Q: A tryptophan on one helix is the most distinctive residue at this site on a TPR-like protein from leotiomyceta. Here are the sequences of that target and a 72-residue minibinder.

Target: MYMRALQGYEEVLGPKHTSTLDTVNNLGLLYSDQGNLKESEEMYMRALQGFEETLDAETLPRYRPALDTIWNLGDLFAAKGEVHKAKTIGLRVNYYLLIIRKESSQTT

Starting binder: SEERERKIERIHRRVDELGFEDEDDVEEIKALVREVGETDDRDEAREAQERIAEAAGDEAGAYWAIAKEIAQ

A model of the two together, with the target as the first chain:
Amino acid sequence: MYMRALQGYEEVLGPKHTSTLDTVNNLGLLYSDQGNLKESEEMYMRALQGFEETLDAETLPRYRPALDTIWNLGDLFAAKGEVHKAKTIGLRVNYYLLIIRKESSQTT
Amino acid sequence: SEERERKIERIHRRVDELGFEDEDDVEEIKALVREVGETDDRDEAREAQERIAEAAGDEAGAYWAIAKEIAQ
């Protein structure tokens, strides 16, 4: 089901369109629920790369599916016991949040 | 601000809950968390977060948990 939807999105909108990438992220979640952690990582990595190629650094953390993809990758690495990769992802997501941080709302 | 201080205190409580064995590491991490919350300089905040990650070491999930609290 998701594979057929992904193929349709890729053909109509292109492999890097945000709707296509949202579907790639959702496929990552499905693979994770199935215990298919390698495939899940591959999907999240594809989605993140695509979001980073199409969204600038100020837009990406404001586009929830992109931010969720980064968090999903970190959760996956932590669950796999890949501590160094989880650290790298955590620093990456928090840097994006610093980019959009307002002085008066740093804690909100 | 008052909201900023409440967030720093929340994160400090989470750090205490993580069960670090070395109290010097706990105090270092807490000081760095405060620096992240109080500085307006993006580069200083980024460096402080990198130092938190280093201080948390390779303890399973510790930095990831702290990173999630900082993001909230």

How do they fit together?

A: That tryptophan is the target's W71, and the binder's fourth helix meets it with W64, K68 and A71. The binder's third helix runs along the target from K87 to I99. All structures and outcomes here come from computation, and none from experiment. Each variant is compared with the parent, the best design so far.

Q: The binder's A71 rests against target W71. What does A71I do?

A: It gives a much poorer predicted binder, with no reliable placement on the target. The branched isoleucine may need more room than there is beside the indole ring.

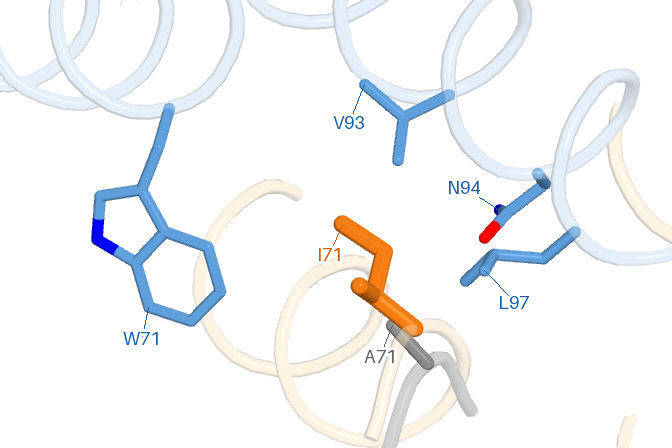
A71I is shown with the old side chain in gray, the new one in orange, and target W71, V93, N94 and L97 in blue. Dashes in these pictures mark polar contacts in a single prediction; the text counts only contacts that most of the models share.

Q: What about K7R/V26A/V36I/R46L?

A: In the parent, K7 grazes target Q106, V26 has no lasting contact, the V36 backbone hydrogen-bonds to target R101, and R46 lies against target Y95. Together the mutations are expected to reduce affinity greatly. No dependable complex emerges, and the loss cannot be assigned to any one of them.

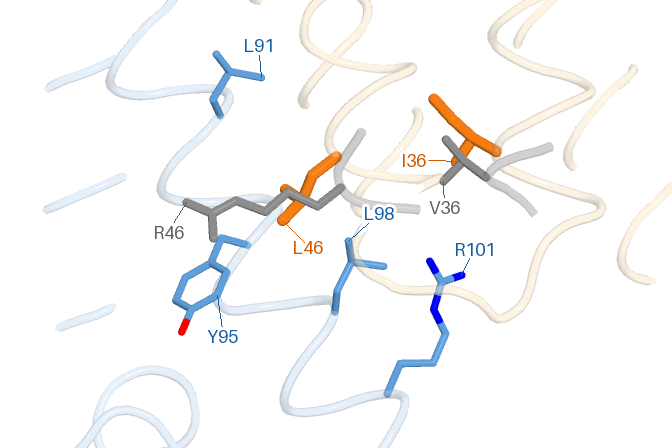
R46L and V36I appear with target L91, Y95, L98 and R101.

Q: In helix 4, A67 makes a backbone hydrogen bond to target N94. How does A67R fare?

A: The modelled interface deteriorates sharply, leaving the binder's position uncertain. A long, charged side chain is probably hard to accommodate so close to the target helix.

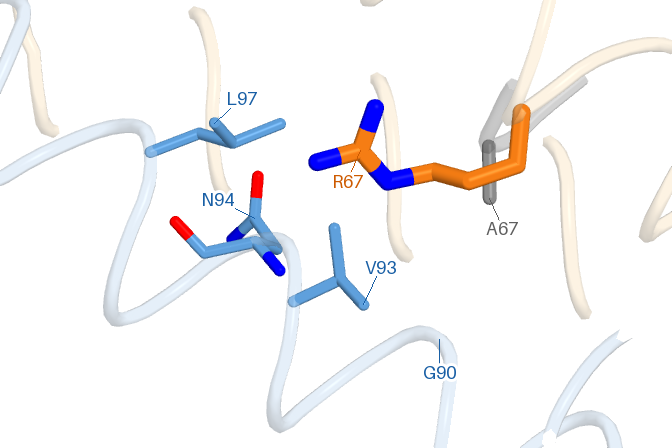
A67R is drawn beside target G90, V93, N94 and L97.

Q: Earlier in that helix, A60 only brushes target V83. What happens with A60I?

A: This variant is expected to be a weaker binder. Its contacts cannot be read with confidence, so crowding by the larger side chain is only a guess.

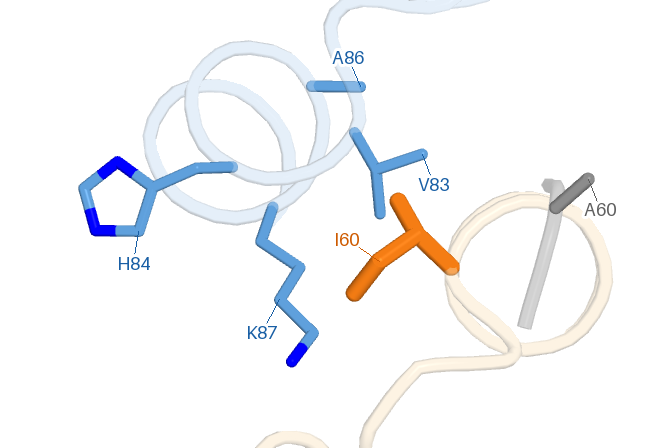
A60I is laid onto the parent's pose, near target V83, H84, A86 and K87.

Q: And A45Y, where the helix 3 alanine touches target L98?

A: It is a poorer predicted binder and has no well-defined docking. A methyl group may suit this close approach to the leucine better than a bulky phenol ring does.

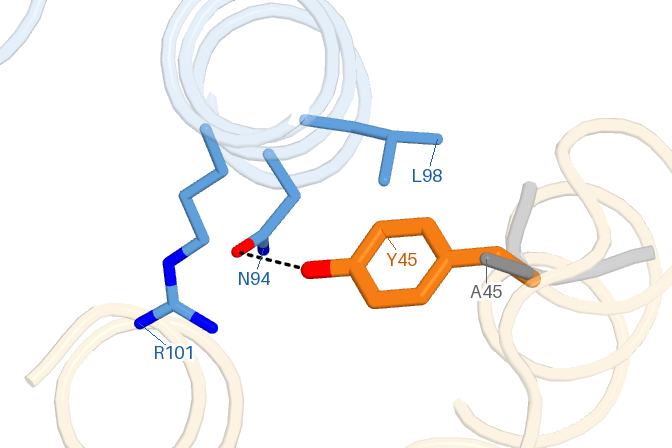
A45Y is shown with target N94, L98 and R101.

Q: Y63, in helix 4, lies across target K87, G90 and L91. What follows from Y63K?

A: The mutation is expected to reduce affinity greatly, and no trustworthy arrangement remains. Glycine leaves a flat patch on a helix that a ring can cover. Lysine probably uncovers that patch while bringing a like charge near target K87.

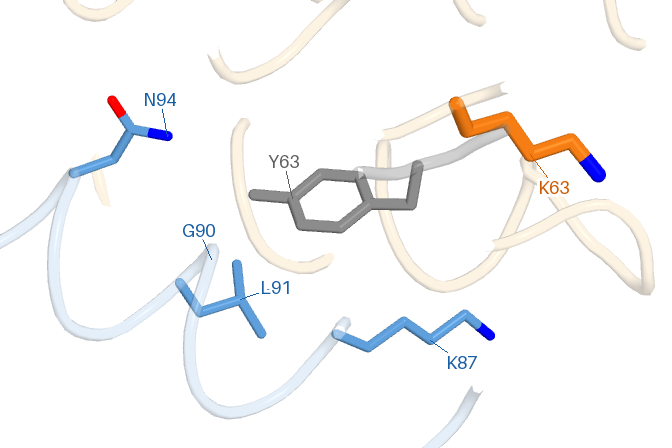
Y63K is overlaid on the parent's pose beside target K87, G90, L91 and N94.

Q: E50 in helix 3 leans on target L91. Does E50D matter?

A: Yes, the modelled interface deteriorates, and the binding geometry becomes uncertain. Since the charge is unchanged, the cause may be aspartate's shorter reach or its lower preference for helices.

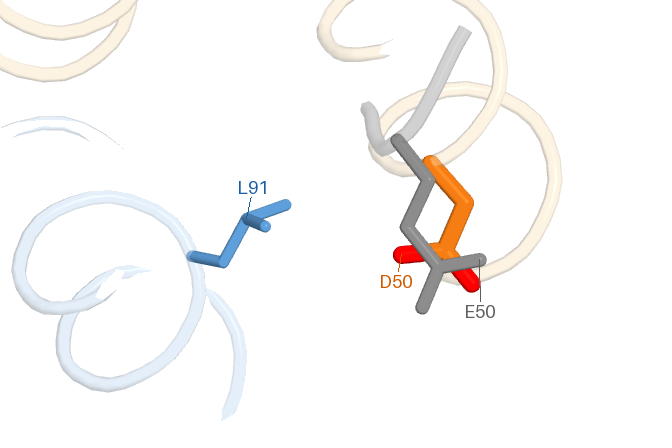
E50D appears next to target L91.

Q: Its neighbour Q49 sits against target N94. What about Q49L?

A: This is a better predicted binder and becomes the parent. L49 keeps the contact with target N94 and adds L98, a plausible hydrophobic match. Elsewhere, binder Y63 gains a hydrogen bond to target N94, binder I70 meets that same asparagine, and binder A67 settles on target G90. The benefit may therefore include a closer fit of helix 4.

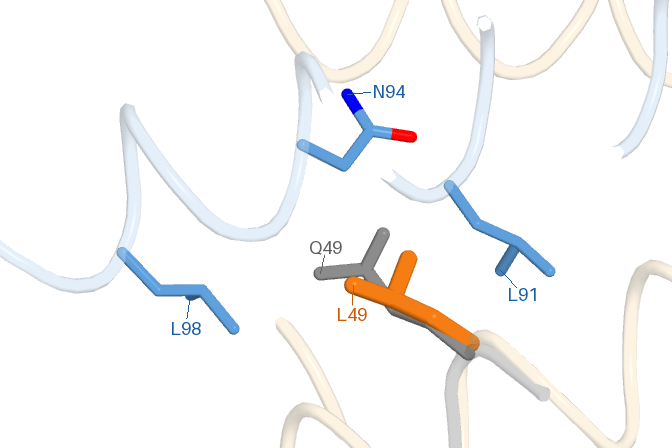
Q49L is shown with target L91, N94 and L98.

Q: With L49 in place, what does G37R/A45P/Y63H/I70P do?

A: In the parent, G37 skims target R101, A45 touches L98, Y63 covers K87, G90 and L91 while bonding to N94, and I70 also touches N94. The variant is expected to be a far weaker binder, and it lacks a credible bound structure. Two prolines could distort the helices, though no mutation's effect is isolated.

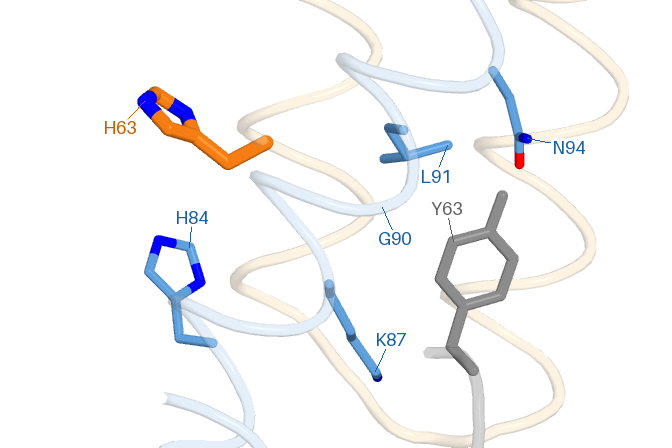
Y63H is laid onto the parent's pose with target H84, K87, G90, L91 and N94.

Q: K68 in helix 4 lies against target W71 and forms a salt bridge with D75. How does K68F compare?

A: The modelled interface deteriorates severely, with no clear placement left. Lysine offers both a hydrocarbon stem for the tryptophan and a charge for the aspartate, and phenylalanine probably cannot make up for losing that pairing.

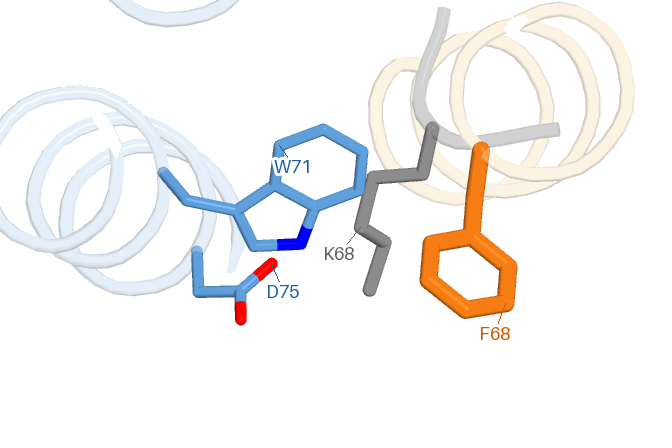
K68F is drawn with target W71 and D75.

Q: Binder A67 now touches target G90 as well as bonding to N94. What about A67F?

A: It is a much poorer predicted binder, and its contacts are unresolved. The ring may compete for space with binder Y63, which already covers target G90 from one helical turn away.

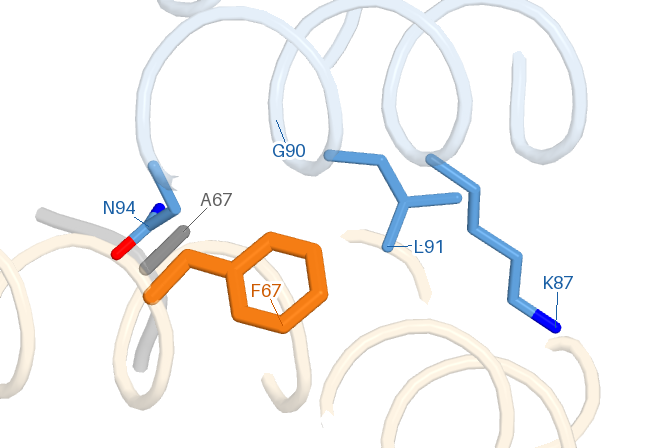
A67F appears with target K87, G90, L91 and N94.

Q: Late in helix 3, A53 touches target L91 and makes a backbone hydrogen bond to K87. What does A53P do?

A: It is expected to enhance affinity, so the parent now carries Q49L/A53P. P53 keeps both interactions and also rests against target K87. Binder A60 closes onto target V83, while binder Y63 gains target A86, trades its packing with L91 for a hydrogen bond to that residue's backbone, and loses its bond to N94. Proline often disrupts helices, but near this helix's end it may add contact at little cost.

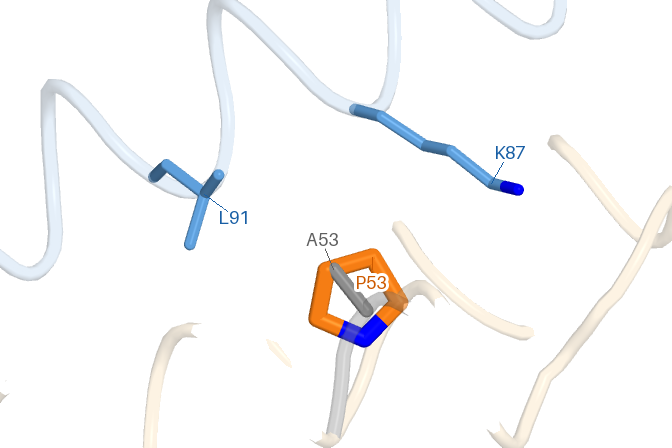
A53P is shown beside target K87 and L91.

Q: In this parent, A67 still meets target G90 and N94. How does A67F fare here?

A: Again it is expected to be a much weaker binder, with no convincing fit. Binder Y63 is still present, so the same crowding could apply.

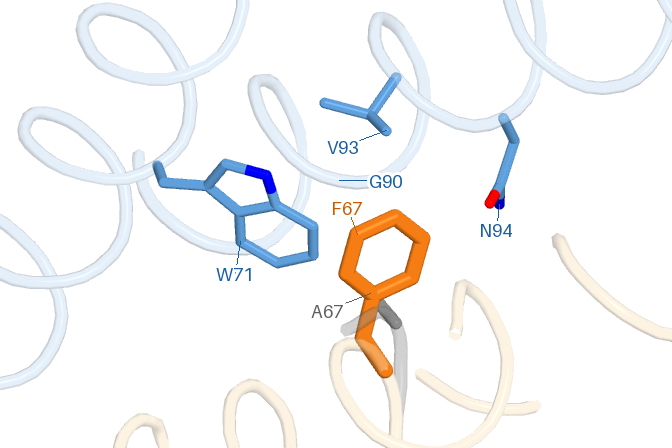
A67F is drawn with target W71, G90, V93 and N94.

Q: And W64N, in the same helix?

A: Binder W64 nestles among target W71, G74, D75, A78, I89, G90 and V93, and hydrogen-bonds to D75. Replacing it is expected to reduce affinity drastically. The binder can no longer be placed reliably, probably because asparagine is too small and polar to fill this glycine-lined hollow between two helices.

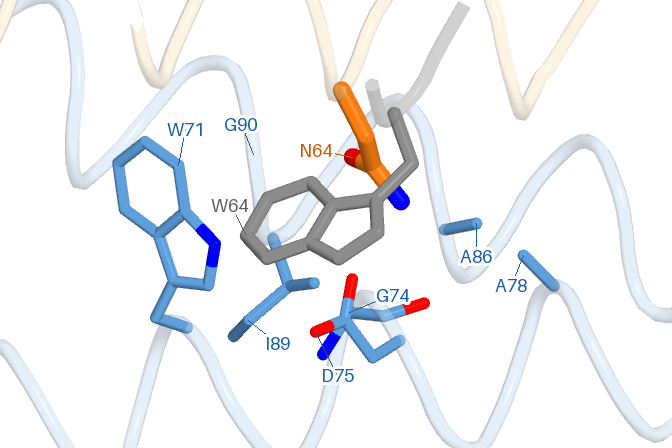
W64N appears among target W71, G74, D75, A78, I89 and G90.

Q: Binder Y63 now contacts target A86, K87 and G90 and bonds to the L91 backbone. What happens with Y63I?

A: The result is a far poorer predicted binder without a settled orientation. Isoleucine cannot make the side-chain hydrogen bond and may leave target G90 poorly covered.

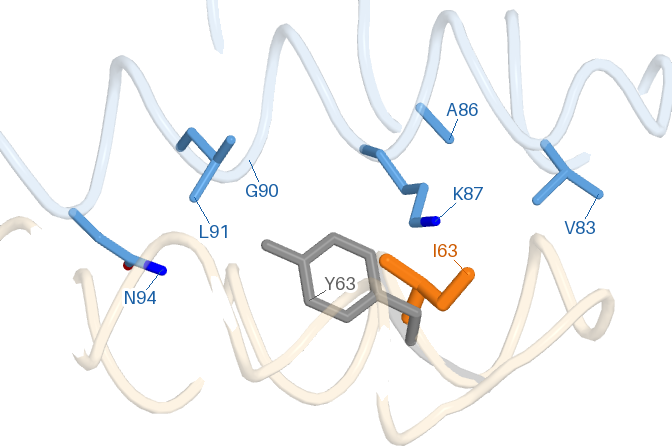
Y63I is shown with target V83, A86, K87, G90, L91 and N94.

Q: The binder's terminal Q72 touches target W71. What about Q72F?

A: The modelled interface deteriorates. F72 reaches target L67 and V93 as well as W71, but binder W64 loses its packing against target D75. The new ring may disturb the seating of W64, so extra contacts need not mean a better fit.

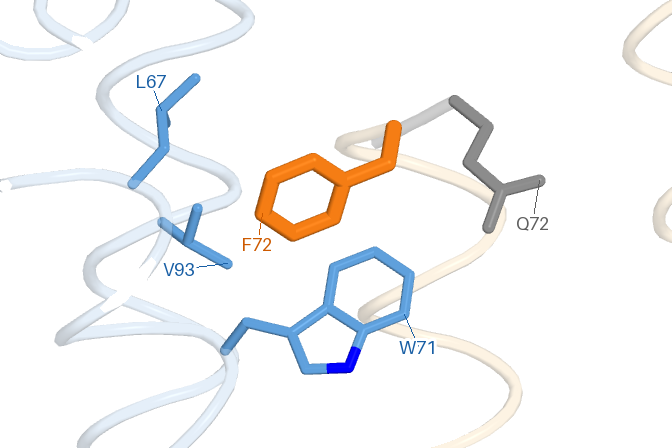
Q72F is drawn beside target L67, W71 and V93.

Q: G57, in the loop before helix 4, makes a backbone hydrogen bond to target K87. What does G57E do?

A: It is expected to reduce affinity. E57 keeps that bond, but binder V36 and T39 lose their backbone bonds to target R101, and binder K7 comes close to that arginine's like charge. The local contacts do not explain these distant changes.

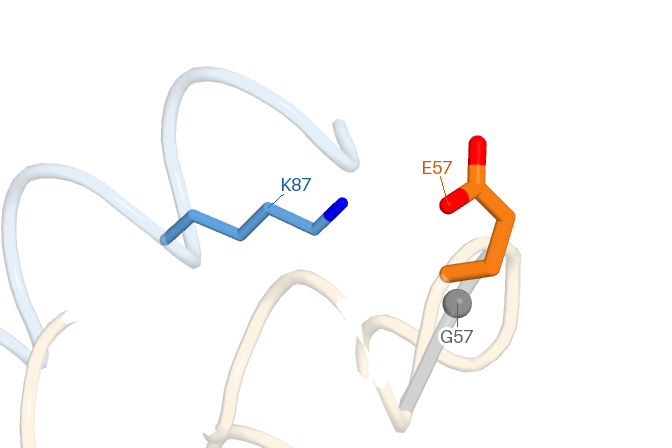
G57E appears next to target K87.

Q: How about K7R/G61Q/Y63I/A67F?

A: In the parent, K7 in helix 1 has no stable contact, and G61 in helix 4 just reaches target A78. Y63 contacts target A86, K87, G90 and the L91 backbone, while A67 meets target G90 and N94. The modelled interface improves, and this variant becomes the parent.

F67 now covers target G90 and L91 and keeps the backbone bond to N94. I63 touches only target K87, Q61 rests on target A78, and R7 still has no steady partner. Binder R42 gains hydrogen bonds to the backbone of target L98 and I99. In exchange, binder P53 and G57 lose their bonds to target K87, and W64 loses its packing against target D75.

Y63I and A67F each give a much poorer predicted binder alone on the same parent, which suggests that they compensate for each other: isoleucine makes room, and phenylalanine replaces the lost ring. Contributions from G61Q and K7R cannot be separated out, however.

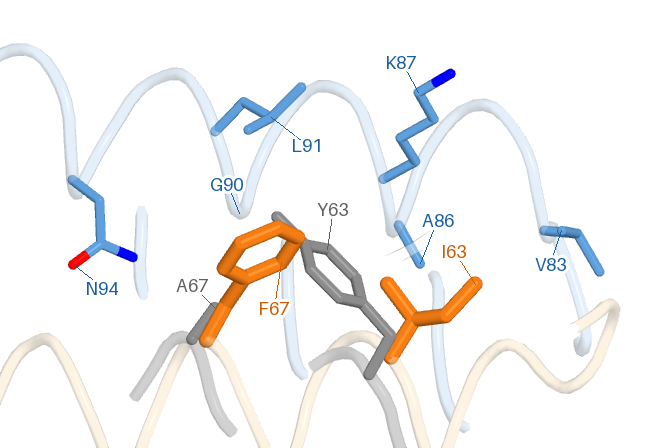
Y63I and A67F are shown with target V83, A86, K87, G90, L91 and N94.

Q: With binder F67 on target G90 and L91 and bonded to N94, what does F67V do?

A: The variant is expected to be a far weaker binder, and no dependable complex is found. Neither 63 nor 67 now carries a ring, and valine is probably too short to cover the patch.

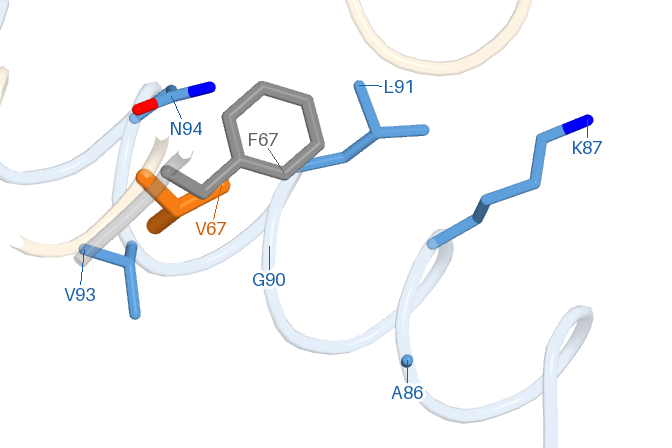
F67V is drawn with target A86, K87, G90, L91, V93 and N94.

Q: Which design is best overall?

A: The one carrying K7R/Q49L/A53P/G61Q/Y63I/A67F. It is a much better predicted binder than the starting design, and its interface is modelled with confidence.

Final binder: SEERERRIERIHRRVDELGFEDEDDVEEIKALVREVGETDDRDEAREALERIPEAAGDEAQAIWAIFKEIAQ

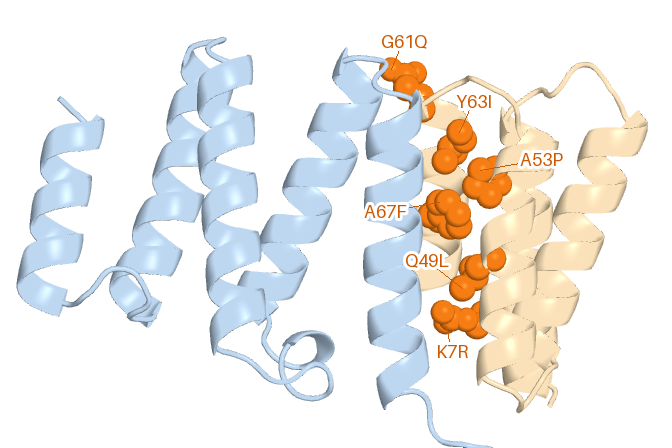
The whole final complex shows the target in pale blue and the binder in pale orange, with side chains that differ from the start as orange spheres.

Q: What does this target want from a binder?

A: The predictions favor a tryptophan at binder position 64, filling the hollow around target G74 and G90 and bonding to D75, with a lysine at 68 serving both target W71 and D75. They also favor one aromatic ring over target G90 and L91, from either Y63 with A67 or, as in the best design, F67 with I63.

On helix 3, they favor leucine at 49 against target N94, Y95 and L98, glutamate at 50 reaching target L91 and Y95, and proline at 53 beside target K87. Hydrogen bonds from binder R42 to the target backbone, and from the V36 and T39 backbones to target R101, complete that end of the interface.

They disfavor bulky replacements for the binder's alanines at 45, 60 and 71, a positive charge at 63 or 67, and rings at both of those positions or at neither. Glutamate at 57 and phenylalanine at 72 are also best avoided, as each comes with the loss of predicted contacts elsewhere.